Client: The target is aspartate 1-decarboxylase from Hyphomicrobiales.

Target sequence: MRKVVAAKLHGITVTDADLNYHGSITLDPDHCDEVGIFPLEFVDIWNKASGARISTYVIYGERGSRCCVLNGAAARTCQVGDEIIVCSSAYIDKEQIAEIKPRVLTFNPDNSVRDRMFYDATLQEDETATFALREGSPAGRSPPQPEPLADDSESGIDGGIPPGNKPPRNSVQ

Starting minibinder sequence: QEYYFDLDAFLQLPPEERRRVMRRMLENFERLGDGATDIRLRYRGEFYTPAQAREILRRELAAQ

Here is the predicted structure of the unmutated complex.
């Protein structure tokens, strides 16, 4: 199996940093729905302003808020206004490379979506690959459907104990 | 969960851009102090503590 990009939020702006919450990134479910990022999923983050690299899990904030909040120790690596790249990953067999078509969003400074794109890779008969970045949504592929529990009342569940209030899982690496 | 600053990713940028990122990294490590020992700097394939990171960044910024 090979680790590949599954979804990408490119150039989203940090809207807040919360040192007093468990380590996570809080994202707008609308953005997550568009690219197929699920709550509790681990993402890799690169802060373009500070050079920080972060691996942490996603929680949902208020739908439509355009939020991007670094929580816990991650908040110490950023400032409000920093542009970051958020990348989710999948593990696939090489035969799946043409089907994955990862969705990518780019953003304006107010975190409205600027571009909707996807990566289009193929494996040819001679086992070489092709690659293109295409505008719009992939045809004939549905990302795993997110299962919203309700409108924004379920997003960013914050009843004093966040969904990820367990000790950080020991990563294999 | 992992948290580090990746200087290696910026070494090939034009000098002005590289220095801007290094100054921002130094600012972050100065705010962290010595208490956040799990946050590291990656430089030339190695990981350094906040105290070491401040020394490296100050040295690299001074070497124009």

Consultant: All structures and binding effects here are computational predictions, not experimental measurements.

Client: How does the binder fare with E2N+E27L?

Consultant: The pair is predicted to be tolerated, with no gain, so the starting design remains the reference that candidates build on and are compared with. Binder position 2 hydrogen-bonds to target S55 backbone to backbone, which asparagine can also do. Position 27, in the binder's second helix, only grazes target Q79 either way.

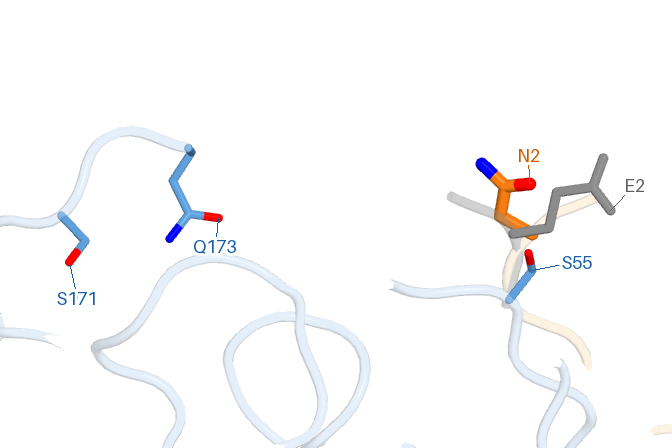
E2N near target S55, S171 and Q173, with the old side chain gray, the new one orange and target residues blue. Here and below, any dashes link polar atoms that lie close in one sampled model; only those that persist from model to model count as bonds in the text.

Client: What about E2H+M22F?

Consultant: This candidate is predicted to be damaging. Binder E2 pairs with target S55, while M22 has no stable target contact. The variant cannot be placed reliably, so contacts don't reveal which change is responsible.

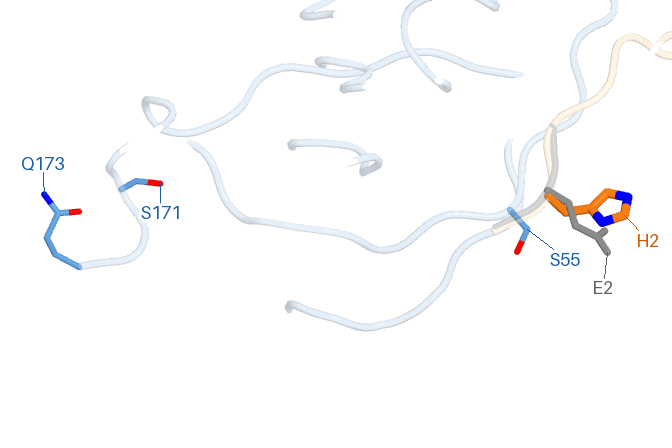
E2H beside target S55, S171 and Q173.

Client: And Y3V+L32V?

Consultant: Predicted to be advantageous, it becomes the reference. On the binder's first strand, V3 keeps the tyrosine's contacts with target I54, A73 and A74 and adds T77. Binder Q1 gains hydrogen bonds to the backbone of target N71, A73 and A74. Binder position 32 loses its hydrogen bond and most contact with target R76. Compact, strand-favoring valine may let the N-terminus settle closer, though neither change is tested alone.

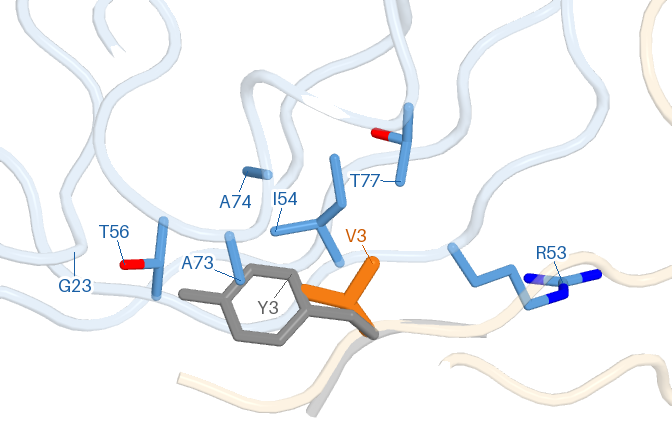
Y3V among target I54, A73, A74 and T77.

Client: What does D6T do?

Consultant: It is predicted to be damaging. Threonine keeps the strand's backbone hydrogen bond to target G51 and reaches target W46, but gives up aspartate's packing and salt bridge with target R53. That suggests a negative charge is valuable beside this arginine.

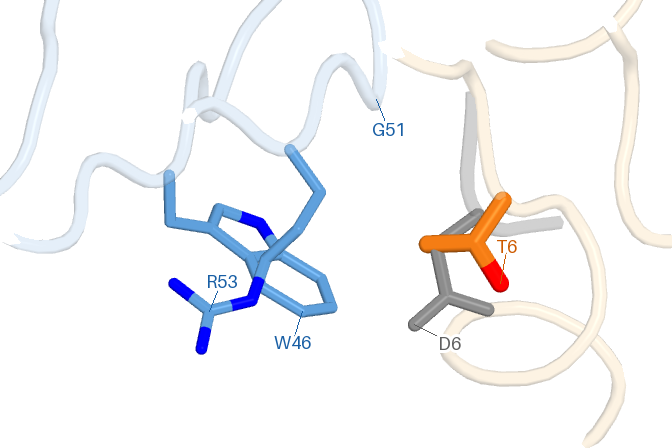
D6T with target W46, G51 and R53.

Client: How about Q1I+R24N?

Consultant: The prediction is severely damaging, with no dependable bound structure. Isoleucine lacks the amide available to binder Q1 for hydrogen bonding near target T56. Asparagine is shorter than binder R24 and cannot replace its salt bridge to target D82. Either loss could matter.

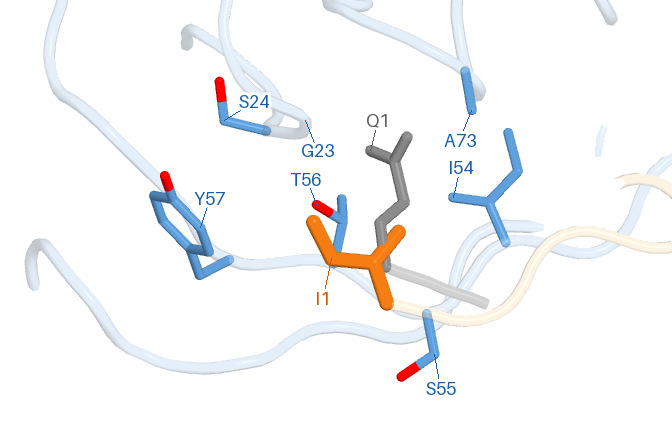
Q1I near target G23, T56 and A73.

Client: What happens with D6N+V21E?

Consultant: Together they are predicted to be highly damaging, and the binder's placement is uncertain. Asparagine removes the charge facing target R53. Binder V21 sits at the edge of the target's K48 to G51 turn, where a partly buried glutamate might be costly.

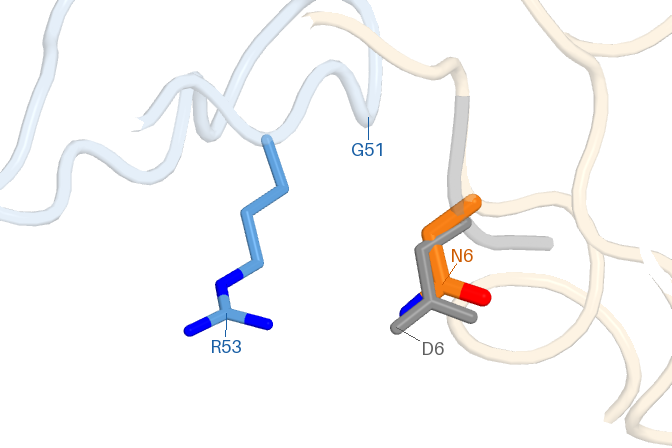
D6N beside target G51 and R53.

Client: And Q1F+D6W?

Consultant: That is also predicted to be severely damaging. No reliable complex emerges, but bulky aromatics can reproduce neither binder Q1's polar side-chain bonding nor binder D6's salt bridge to target R53. Both ends of the strand may suffer.

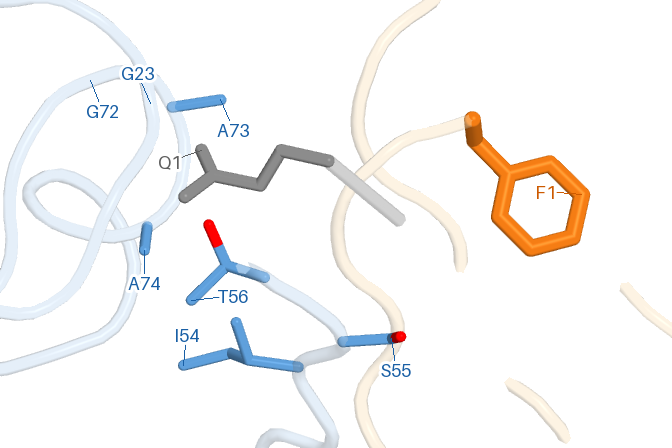
Q1F, overlaid on the earlier design's pose, near target G23, T56 and A73.

Client: Where does E2Q+A36Q land?

Consultant: It is predicted to be tolerated, and the reference stays. Binder Q2 preserves the backbone pairing with target S55. In a binder loop, Q36 forms a hydrogen bond to target R76, which alanine only brushes. An added hydrogen bond need not help, perhaps because it replaces bonds to water.

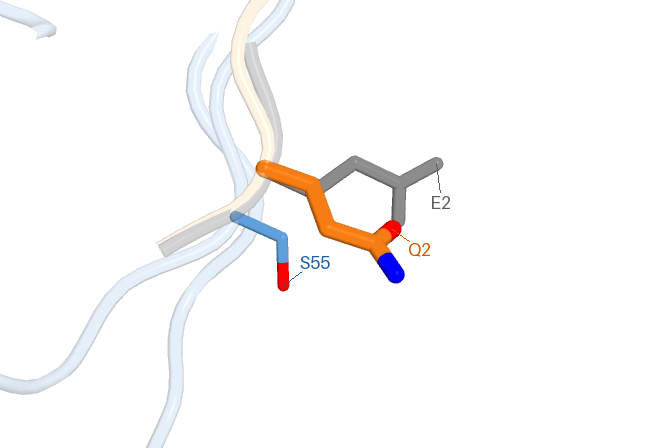
E2Q beside target S55.

Client: What about R24G+E27R?

Consultant: This pair is predicted to be strongly damaging. Glycine loses binder R24's packing against target S50 and Q79 and its salt bridge to D82, and may also loosen the helix. The new binder R27 makes no lasting target contact, so it is no substitute. Binder V32 gains packing against target R76, evidently without compensating.

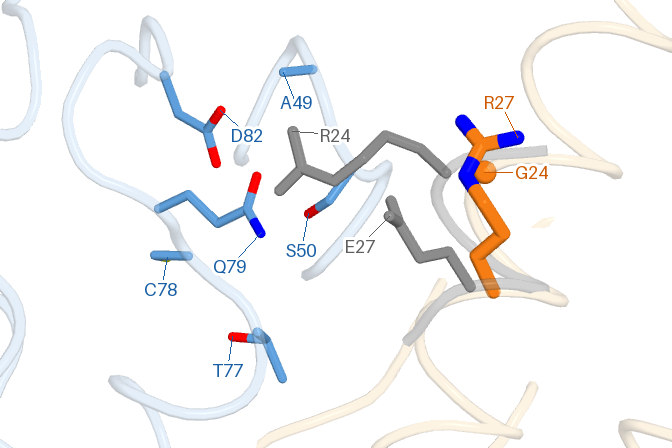
R24G+E27R with target S50, Q79 and D82.

Client: How does Y4I+D6L compare?

Consultant: It is predicted to be very damaging, leaving no trustworthy placement. In the reference, binder Y4 and D6 both lie against target R53. Aliphatic replacements offer that arginine neither an aromatic face nor an opposite charge, a plausible cause.

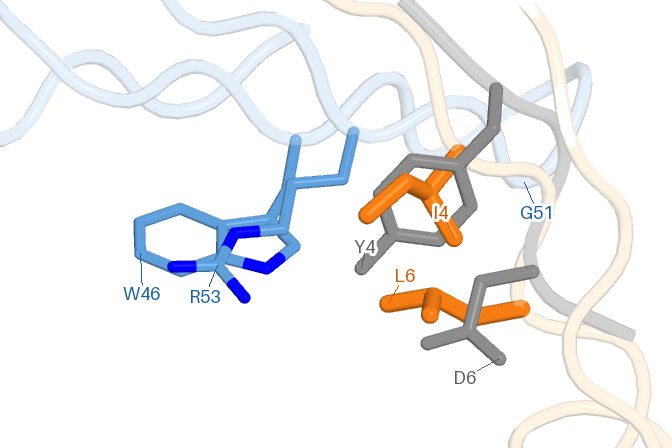
Y4I+D6L around target W46, G51 and R53.

Client: And F10L?

Consultant: This change is predicted to be advantageous and joins the reference. In the binder's first helix, F10 rests against target G51, whereas L10 meets target W46. Binder V21 also gains contact with target S50. Less bulk may let the helices sit more comfortably.

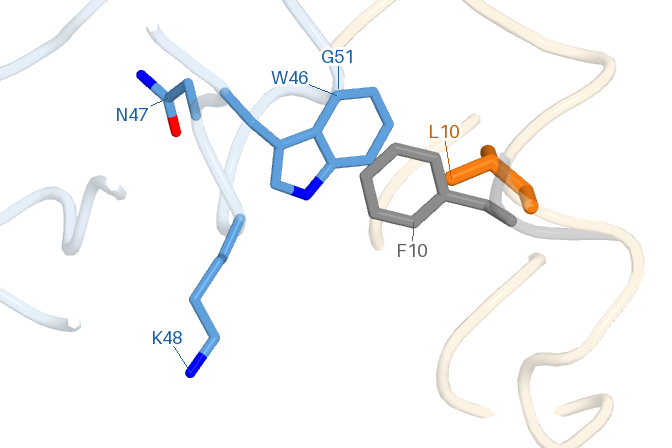
F10L near target W46 and G51.

Client: What comes of F5I+R24T?

Consultant: A severely damaging result is predicted, with the bound arrangement unresolved. Binder F5 normally contacts target S50, A52 and T77, and isoleucine would reshape that packing. Threonine removes the salt bridge to target D82, as the other R24 replacements do, so isoleucine cannot be judged separately.

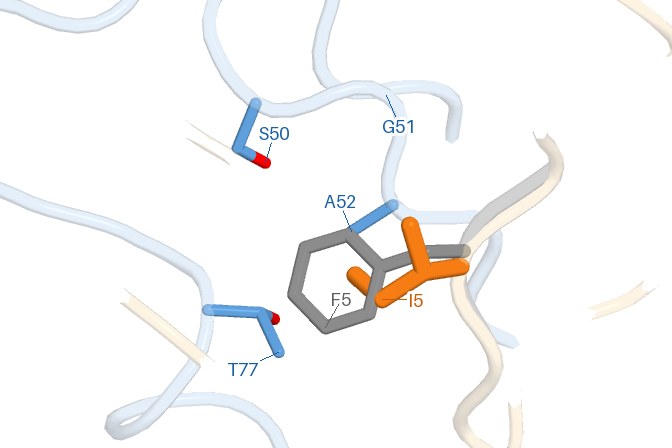
F5I among target S50, A52 and T77.

Client: And F5R+V32I?

Consultant: This candidate is predicted to be highly damaging, and it has no reliable placement. Arginine would put a charge where binder F5 nestles against target A52 and T77. That seems a likelier cause than the conservative change beside target R76, but the two are not separated.

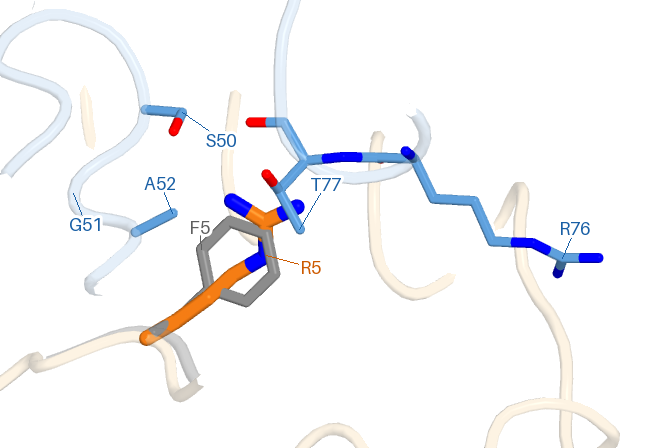
F5R, overlaid on the earlier design's pose, with target S50, A52 and T77.

Client: What about F5L+V32L?

Consultant: The pair is predicted to be advantageous, and both carry forward. Binder L5 keeps hydrophobic contact with target A52 and T77 while letting go of S50. The restored binder L32 lies against target R76, as valine does, and binder I39 gains contact with target T77. Packing around this target helix may improve, though neither change earns the credit alone.

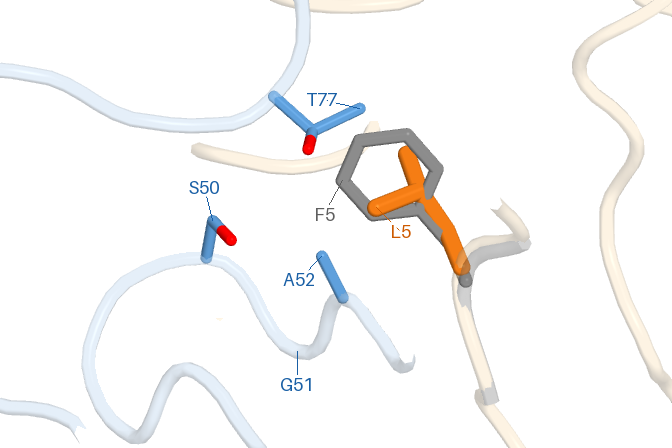
F5L with target S50, A52 and T77.

Client: How does Y4R+N28Y fare?

Consultant: It is predicted to be severely damaging, with no dependable complex. Arginine would set a positive charge against target R53 in place of tyrosine's ring. Binder N28 hydrogen-bonds to the backbone of target R76, a spacing that the much larger tyrosine probably cannot match.

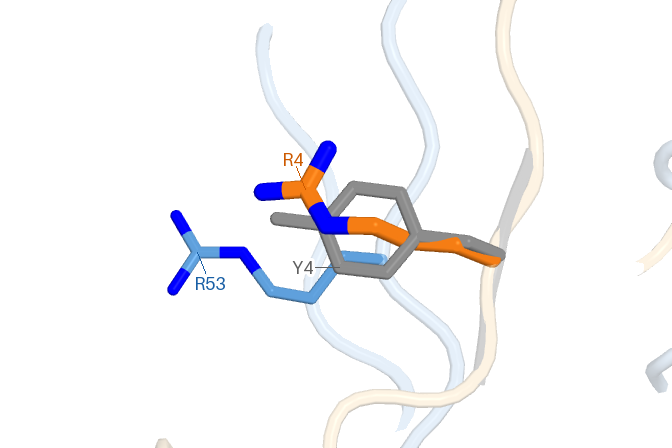
Y4R beside target R53.

Client: And R31S+I39K?

Consultant: These changes are predicted to be strongly damaging. Serine loses binder R31's glancing contacts with target R76 and Q79. In the binder's loop, K39 still meets target T77 but loses isoleucine's packing against R76. A positive charge may be unwelcome near that arginine.

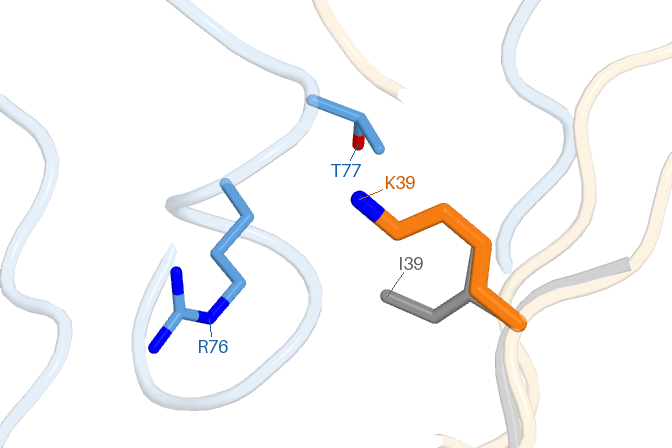
I39K near target R76 and T77, with the old binder overlaid on the new pose.

Client: What about L10A+T37S?

Consultant: This candidate is predicted to be advantageous and becomes the reference. Binder A10 only skims target W46, where leucine packs, and binder V21 loses its packing against target S50. Loop residue S37 of the binder just reaches target R76, while T37 has no stable contact. These contacts don't explain the gain.

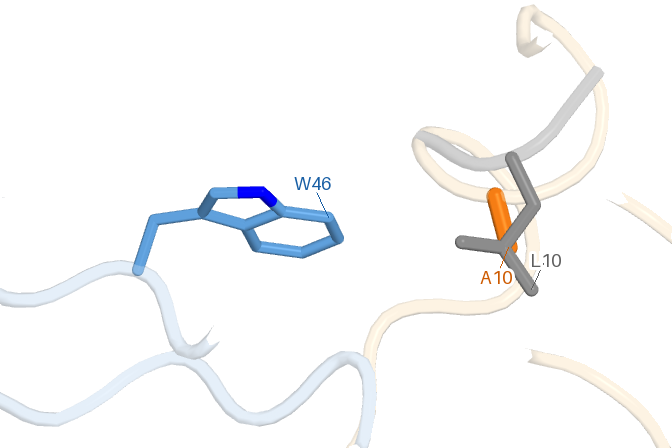
L10A beside target W46.

Client: Which design is best overall?

Consultant: The one carrying Y3V+F5L+F10A+T37S, whose predicted binding is far better than the starting design's, with a confidently modelled interface.

Final sequence: QEVYLDLDAALQLPPEERRRVMRRMLENFERLGDGASDIRLRYRGEFYTPAQAREILRRELAAQ

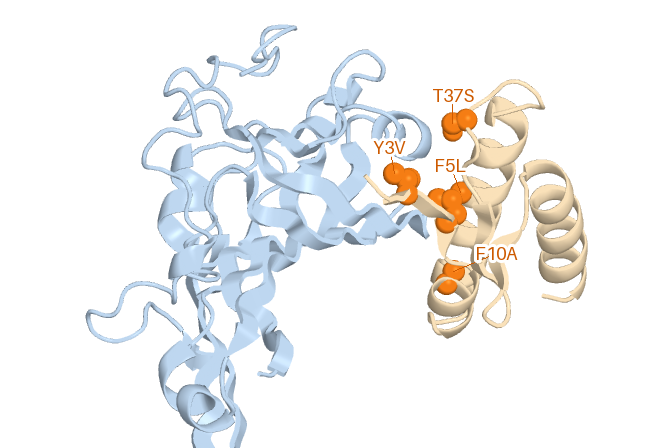
The final complex, with the target pale blue, the binder pale orange and side chains that differ from the start as orange spheres.

Client: What does this target want from a binder?

Consultant: The predictions favor a strand that pairs with the target's own, with binder positions 2, 4 and 6 bonding through their backbones to target S55, R53 and G51. Along that binder strand, they favor glutamine at 1 for hydrogen bonds, compact hydrophobic residues at 3 and 5, and tyrosine at 4 with aspartate at 6 against target R53. Position 2 accepts glutamate, asparagine or glutamine.

Elsewhere on the binder, they favor arginine at 24 for target D82, asparagine at 28 for the backbone of target R76, aliphatic residues at 32 and 39 against the target's R76 and T77 patch, and something smaller than phenylalanine at 10.

They argue against removing the binder's charges at 6 or 24, making position 1 hydrophobic, and adding positive charge at 4, 5 or 39 or negative charge at 21. Only positions 6 and 10 are changed in isolation, so the other preferences are less certain.